The starting design is a 68-residue minibinder with two helices joined by a loop, and its target is CarD, a bacterial transcription factor that binds RNA polymerase. The structures here are models, and every verdict on binding comes from computation, with nothing measured at the bench.

Target sequence: MAEFHVGDKAVYPGYGVAEITGIENREISGTEQRFYVLRVLGKDMTLMVPMSNADSVGLRNLIGKPEVDEVFEVLRKRGEKISTATWNRRYREYMEKVRTGSLTEIATVMRDLCLLRSDKDLSYGERNMLETARALLVQELALAKGDAEDAVEAEIEALFG

Starting design: QDAFEKLYREWLEFNKKFKKELKRLFEKAAKEDGDDEFVELMDELYAEWDKFMEYYSKRWQEIKKAEQ

Folding the sequences together gives this model.
């Protein structure tokens, strides 16, 4: 279980990168509970997450440089068998990855949808999911690489022609 | 009144309700492969999640401001 300190950056799945701005102790019905206070970068949103629920909400560390390479390996990979499950099961799996998954899982969703798009028109839901996955991926990669989001987006787009 | 405890209880209750509704939709999907209906219901459920999180953020900030 990862622990965060004030000043750390964390990823809140589905919302992107946040900064730990505080840790609050509160008494709830006689029992002390500890909470992370998160400020979501780029949004006017502050979240309070019970430390006991941090794992269940999927709060995680920002990726490091070796993981950046891993993410790009996922994006470049071709010939992997895309799930043959029904559309509803596939959509559910993709949504779970985007809303709760690691960055490599989000990259898998983006890759799969980009490749599917080259073969067939995407449904509205698939297009929305692709855009969400792209935004999350670009934000975290840019911070991890120390690059502008525009540069990262261009780098990723070059992988899919 | 303890506004913070009330908000924490709201957060707990919302998470419980969300997980229950998500499970119900997955069970419905196992019986049907109706692309548009399932996708729309999933999108609506996650929109409710996002709306609650905005409310939660705003409410917490109000509580902190009042505690100053």
């Amino acid at each position: 279980m990862a622990e965060f300190h004030v000043g750390d950056k964390a990823v809140y799945p589905g919302y992107g990168v946040a900064e730990i701005t505080g840790i609050e102790n509160r008494e709830i019905s006689g029992t002390e509970q500890r909470f992370y206070v998160l400020r979501v970068l780029g949004k006017d949103m502050t979240l309070m997450v019970p430390m006991s629920n941090a794992d269940s909400v999927g709060l995680r560390n920002l990726i490091g440089k070796p993981e950046v390479d891993e993410v790009f390996e996922v994006l470049r990979k071709r010939g992997e068998k895309i799930s043959t499950a029904t559309w509803n099961r596939r959509y559910r799996e993709y949504m779970e990855k985007v809303r709760t998954g690691s960055l490599t899982e989000i990259a898998t969703v983006m890759r799969d949808l980009c490749l599917l798009r080259s073969d067939k028109d995407l449904s509205y839901g698939e297009r929305n999911m692709l855009e969400t996955a792209r935004a999350l991926l670009v934000q975290e990669l840019a911070l991890a690489k120390g690059d502008a989001e525009d540069a990262v987006e261009a780098e990723i787009e070059a992988l899919f022609g | 009144q303890d506004a913070f405890e009330k908000l924490y209880r709201e957060w707990l209750e919302f998470n419980k309700k969300f997980k229950k509704e998500l499970k119900r939709l997955f069970e419905k999907a196992a019986k049907e492969d109706g692309d548009d209906e399932f996708v729309e219901l999933m999108d609506e459920l996650y929109a409710e999640w996002d709306k609650f999180m905005e409310y939660y953020s705003k409410r917490w900030q109000e509580i902190k401001k009042a505690e100053q």

The binder spans two regions of CarD. At one end, its Phe4, Tyr8, Tyr56 and Trp60 lie on target strands that include Ile28, Phe35, Thr46 and Met48. At the other, its Phe26, Phe38, Met42 and Tyr46 meet the target helix carrying Asn88, Tyr91, Arg92 and Met95. Between them, binder Trp49 and Asp50 hydrogen-bond to target Tyr15. Each new design is made from, and compared with, the best so far, called the template.

## Design 1: positions 2, 29, 56 and 60

With D2N, A29L, Y56F and W60F, predicted binding is sharply reduced. The model cannot place this binder reliably, so only the old contacts offer clues. Binder Tyr56 hydrogen-bonds to the backbone of target Met48, which phenylalanine cannot do, and Trp60 covers target Val37, Thr46 and Met48. Leucine might also crowd target Asn88 where Ala29 fits. Any of these could contribute.

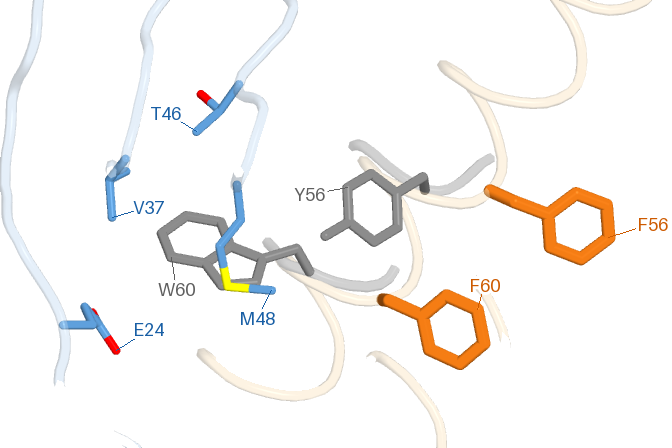
W60F and Y56F, overlaid on the template's pose near target Glu24, Val37, Thr46 and Met48, with old side chains gray, new ones orange and target residues blue. These views use one predicted model apiece and draw its polar contacts as dashes; some don't hold up in repeat predictions, and the text doesn't count them.

## Design 2: four aromatic positions

The combination F4M, W11H, F26W and W49F underperforms badly in silico and yields no trustworthy pose. In the template, binder Phe4 rests on the target's strands, Trp11 on its Pro50, Phe26 on its Arg92 and Trp49 on its Tyr15. Reshaping all these rings together may disturb too much of the fit.

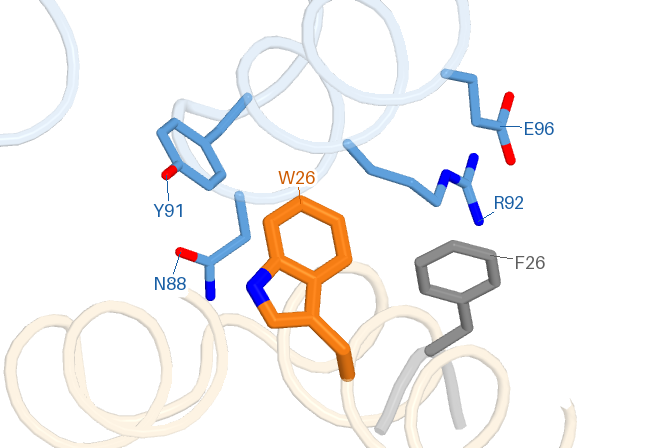
F26W, overlaid on the template's pose beside target Asn88, Tyr91, Arg92 and Glu96.

## Design 3: charges on helix 1

N15R and A30D are together predicted to be advantageous. Neither original residue has a steady target contact. Now binder Arg15 hydrogen-bonds to target Ser56, and Asp30 forms salt bridges with target Arg89 and Arg92. A carboxylate beside these arginines is a plausible source of the gain, although the mutations are not tested separately. This design becomes the template.

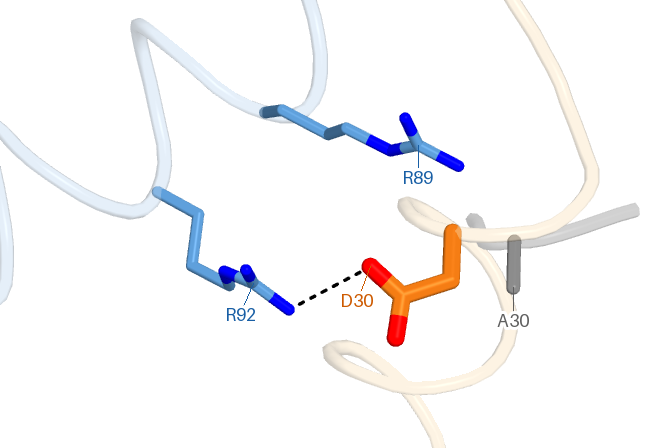
A30D with target Arg89 and Arg92.

## Design 4: positions 38 and 50

F38Y and D50E leave predicted binding essentially unchanged. Binder Tyr38 lies against target Asn88 and Arg92 just as phenylalanine does. The longer Glu50 keeps the salt bridge to target Arg99 but gives up the hydrogen bond to target Tyr15, with no evident net cost. The template stays.

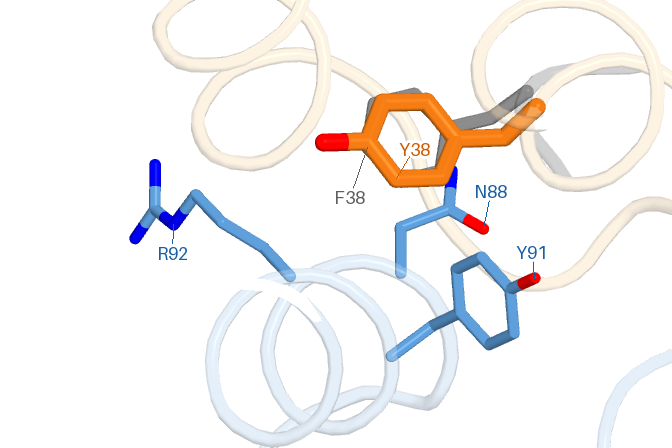
F38Y beside target Asn88, Tyr91 and Arg92.

## Design 5: the loop and helix 2

D35S, V39A and M53L are predicted to be tolerated. Binder Ser35 loses a backbone hydrogen bond to target Asn88, and Ala39 keeps target Tyr91 but no longer reaches Trp87. Leu53 takes over methionine's packing on target Tyr15 and Leu47, suggesting that either nonpolar side chain can serve. With no net gain, none is carried forward.

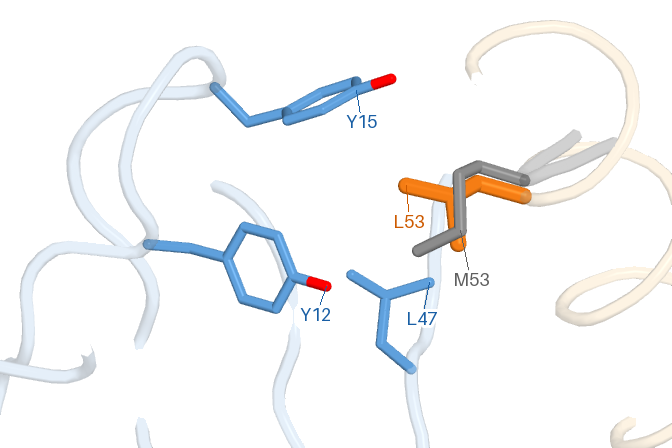
M53L among target Tyr12, Tyr15 and Leu47.

## Design 6: positions 5, 43 and 57

E5R, D43S and S57W are computed to be strongly unfavorable. Binder Arg5 lacks glutamate's hydrogen bonds to target Ser29, and the short Ser43 loses the one to target Tyr91. Trp57 reaches target Val37 and Met48 but forfeits serine's hydrogen bond to the Thr46 backbone. Binder Phe4 also loses target Phe35 and Met48. The added bulk apparently cannot make up for these losses.

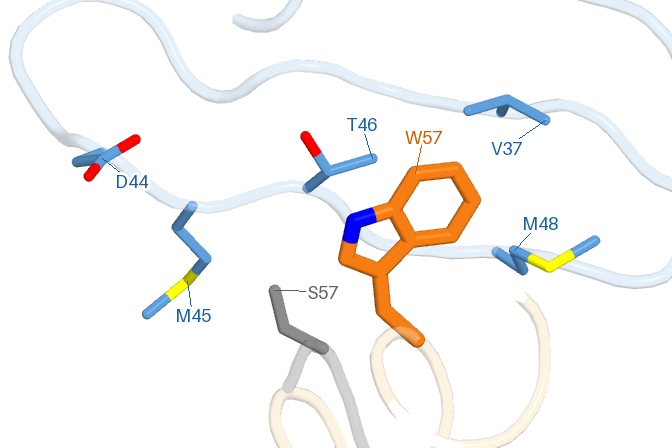
S57W near target Val37, Met45, Thr46 and Met48.

## Design 7: positions 1, 11 and 60

The design carrying Q1M, W11F and W60Y outperforms the template in silico. Binder Tyr60 preserves aromatic packing on target Thr46 and Met48, reaches Val37 and adds a hydrogen bond to Glu24. Nearby, binder Gln61 gains a hydrogen bond to target Thr46. Met1 and Phe11 lose their predecessors' target contacts, so tyrosine is the likeliest contributor, though that is an inference. All three mutations enter the template.

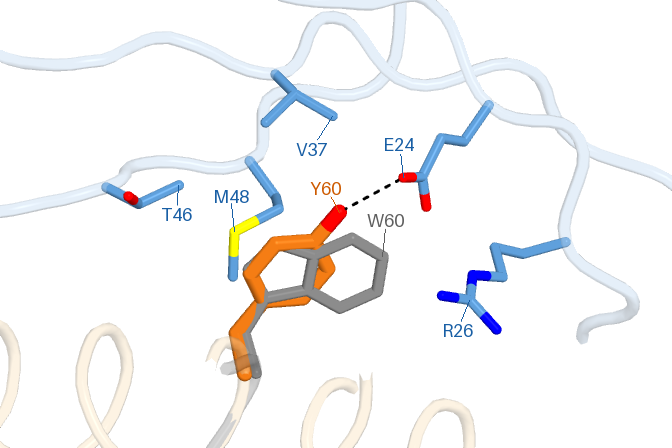
W60Y with target Glu24, Arg26, Val37, Thr46 and Met48.

## Design 8: positions 30, 42, 46 and 57

D30W, M42F, Y46R and S57L are predicted to be severely damaging, and no dependable pose emerges. Binder Trp30 cannot replace aspartate's salt bridges. Phe42 puts a rigid ring where flexible methionine meets target Tyr91 and Met95, while Arg46 would bring positive charge toward target Arg99. Leu57 lacks serine's hydroxyl for bonding to the target's Thr46 backbone. The blame cannot be divided among them.

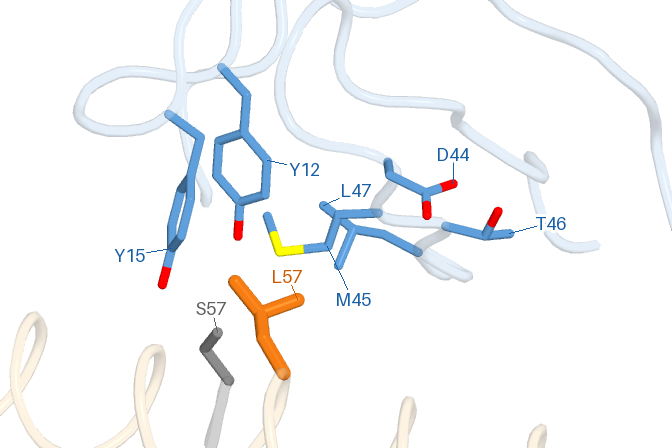
S57L near target Asp44, Met45, Thr46 and Leu47.

## Design 9: positions 32 and 46

After E32A and Y46V, predicted binding is reduced. Binder Tyr46 spans target Met95 and Arg99, whereas the shorter valine reaches only Met95. In the binder's loop, Ala32 only grazes target Asn88, and the backbone hydrogen bonds to it from positions 32 and 35 disappear. Either change could explain the decline.

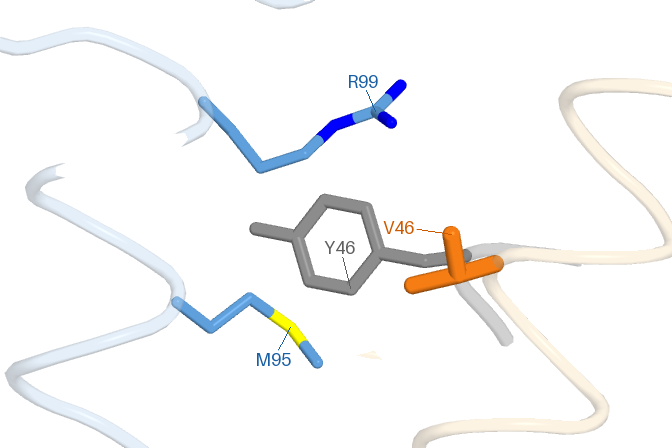
Y46V beside target Met95 and Arg99.

## Design 10: positions 9 and 61

R9K with Q61N makes no appreciable difference to predicted binding. Binder Lys9, another long hydrogen-bond donor, maintains arginine's link to target Ser29. The shorter Asn61 loses its hydrogen bond to target Thr46, which suggests that this bond is dispensable. The template is retained.

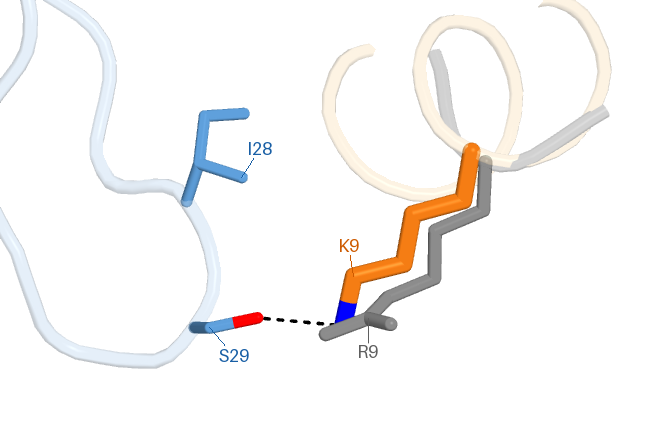
R9K near target Ile28 and Ser29.

## Design 11: around the loop

F26Y, D36G, F38V and V39A are computed to be favorable as a set. Binder Tyr26 still lies against target Arg92 and Glu96. Val38 gives up most of phenylalanine's contact, and Gly36 only brushes the target. Yet Ala39 now meets target Trp87 as well as Tyr91, Ala29 gains target Arg92, and Asp30 packs against target Arg89.

Smaller side chains may let this end settle more snugly on the target helix. V39A also appears in design 5 without a net gain, so it cannot simply take the credit. This is the new template.

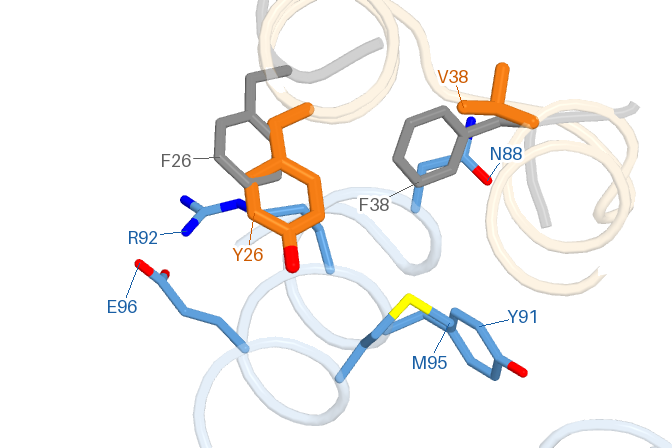
F26Y and F38V beside target Asn88, Tyr91, Arg92, Met95 and Glu96.

## Design 12: positions 11, 32 and 46

Combining F11W, E32A and Y46V gives a design that underperforms in silico. Binder Trp11 recovers its packing on target Pro50, Asn53 and Val57, while Ala32 touches target Asn88 without the backbone hydrogen bond. Val46 again falls short of target Arg99, and binder Asp50 loses its salt bridge to that arginine. Regaining contacts in one place does not ensure a better prediction overall.

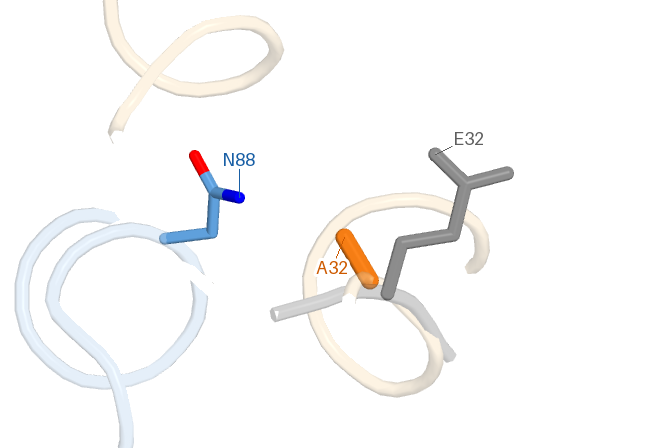
E32A next to target Asn88.

## Design 13: positions 11 and 46

F11W and Y46V, this time with binder Glu32 left in place, are also predicted to be damaging. Trp11 regains the same patch, and target Arg99 again loses both the ring at binder position 46 and the salt bridge from Asp50. E32A is therefore not needed for a decline. Suspicion falls on Y46V, shared with designs 9 and 12, although it never appears alone.

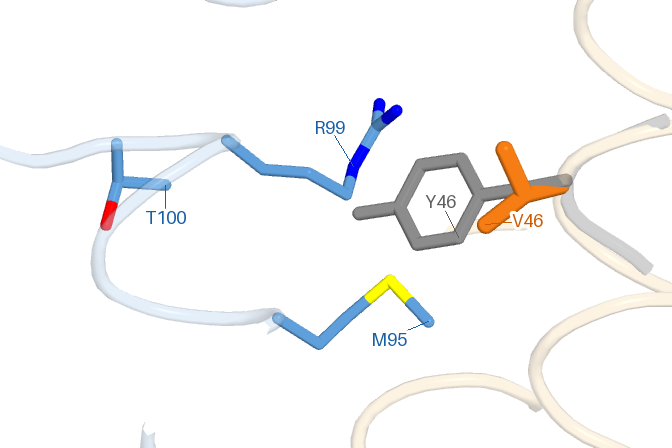
Y46V near target Met95, Arg99 and Thr100.

## Design 14: positions 9 and 46

When R9Y accompanies Y46V, predicted binding is greatly reduced. Binder Tyr9 trades the hydrogen bond to target Ser29 for packing on Ile28 and Phe35. Val46 has no steady target contact, and binder Met42 and Asp50 lose target Met95 and Arg99, respectively. The new ring may shift the binder and loosen a hold on the target helix that valine has already weakened.

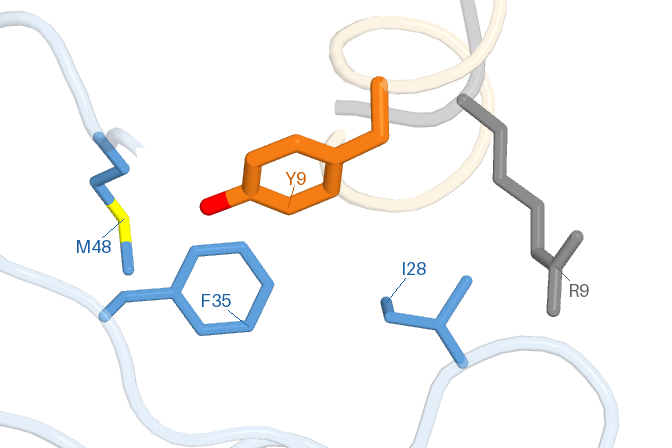
R9Y near target Ile28, Phe35 and Met48, with the old binder overlaid on the new pose.

## Design 15: positions 40 and 51

E40R and K51R are predicted to be tolerated, with no real gain. Neither position on the binder's second helix touches the target steadily before or after mutation, which probably explains why even a charge reversal passes unnoticed. The template stays.

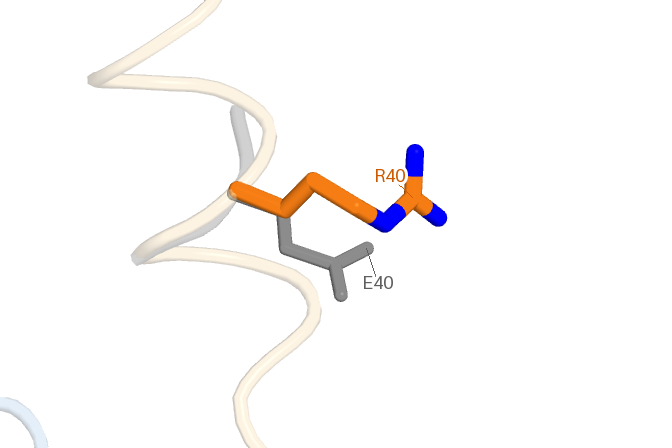
E40R, with no target residue close enough to be drawn.

## Design 16: positions 9, 26, 32 and 56

R9K, Y26K, E32S and Y56A prove highly unfavorable in the computation, leaving the pose uncertain. R9K is tolerated in design 10, so the others are stronger suspects. Binder Lys26 replaces a ring with a positive charge beside target Arg92, and Ala56 removes the ring covering target Met48. Ser32 might also alter the loop's approach to target Asn88.

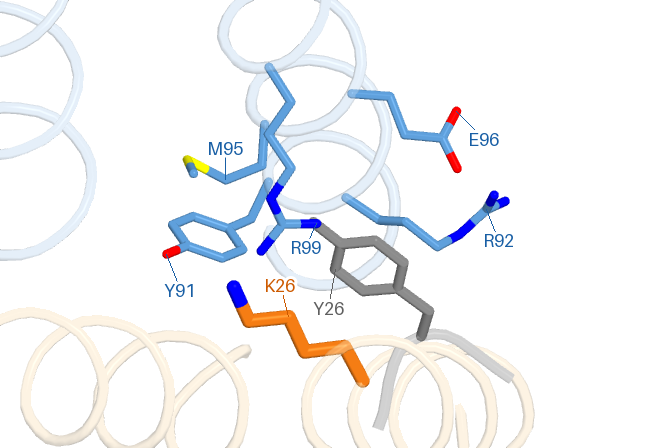
Y26K near target Tyr91, Arg92, Met95, Glu96 and Arg99.

## Design 17: positions 29 and 43

With A29S and D43M, the design falls far behind the template in silico and has no convincing placement. Binder Ala29 nestles against target Asn88 and Arg92, where a hydroxyl might fit poorly. Methionine cannot reproduce binder Asp43's hydrogen bond to target Tyr91. That bond is also lost in design 6, which hints at its value without isolating it.

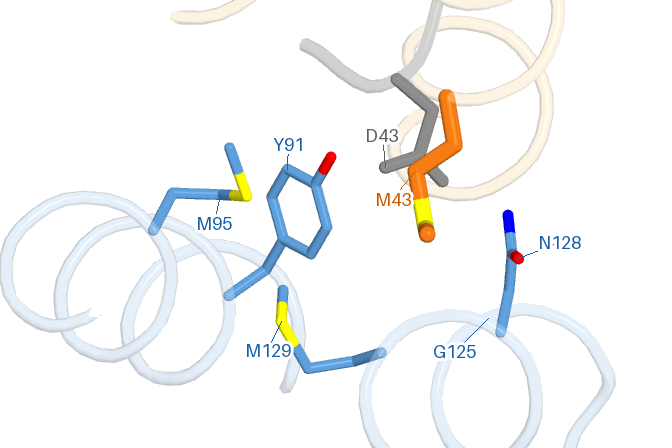
D43M near target Tyr91, Met95, Gly125, Asn128 and Met129.

## Design 18: positions 15, 38, 54 and 60

R15S, V38S, E54K and Y60M together reduce predicted binding. Binder positions 15 and 38 have little or no target contact either way, while Lys54 loses most of glutamate's packing on target Met45. Met60 retains only target Met48, giving up Val37, Thr46 and the hydrogen bond to Glu24. Losing the tyrosine is a plausible cause, though binder Ala29 and Asp30 also lose packing on the target helix.

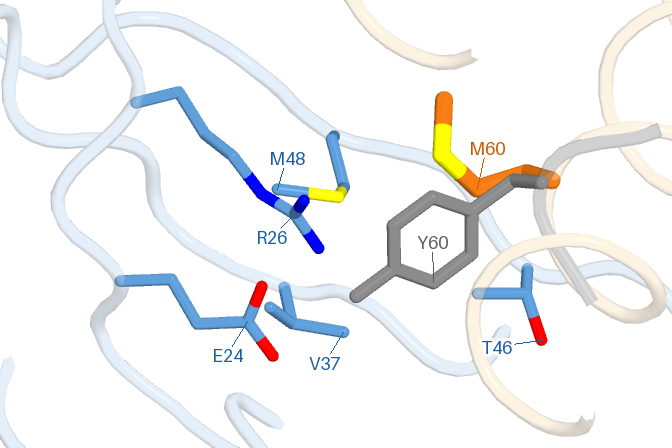
Y60M with target Glu24, Arg26, Val37, Thr46 and Met48.

## What the predictions favor

The best overall is design 11, which carries Q1M, W11F, N15R, F26Y, A30D, D36G, F38V, V39A and W60Y. It far outperforms the starting design in silico, and its interface is modelled with confidence.

Final design: MDAFEKLYREFLEFRKKFKKELKRLYEKADKEDGDGEVAELMDELYAEWDKFMEYYSKRYQEIKKAEQ

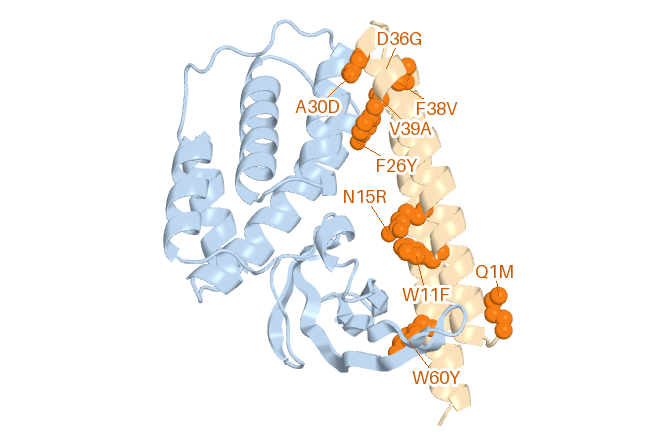
The whole final complex, with the target pale blue, the binder pale orange and side chains that differ from the start as orange spheres.

On CarD's strands, the predictions favor aromatic rings supported by polar contacts. Binder Phe4 and Tyr8 cover target Ile28 and Phe35, Tyr56 covers Met48, and Tyr60 combines packing with a hydrogen bond to Glu24. Small Ser57 bonds to the target's Thr46 backbone, while Glu5 and arginine or lysine at position 9 engage target Ser29. In the middle, binder Trp49, Asp50 and a nonpolar residue at 53 meet target Tyr15.

Along CarD's arginine-rich helix, they favor rings at binder positions 26 and 46, flexible Met42, and aspartates at 30, 43 and 50, facing target Arg92, Tyr91 and Arg99, respectively. Compact side chains at 29, 38 and 39 suit the close approach to target Trp87 and Asn88.

The changes to avoid, all inferred from combined mutations, are shrinking Tyr46, removing the rings at 26, 56 or 60, putting bulk at 57, replacing Ala29 or Asp43, and aiming positive charge at the target's arginines.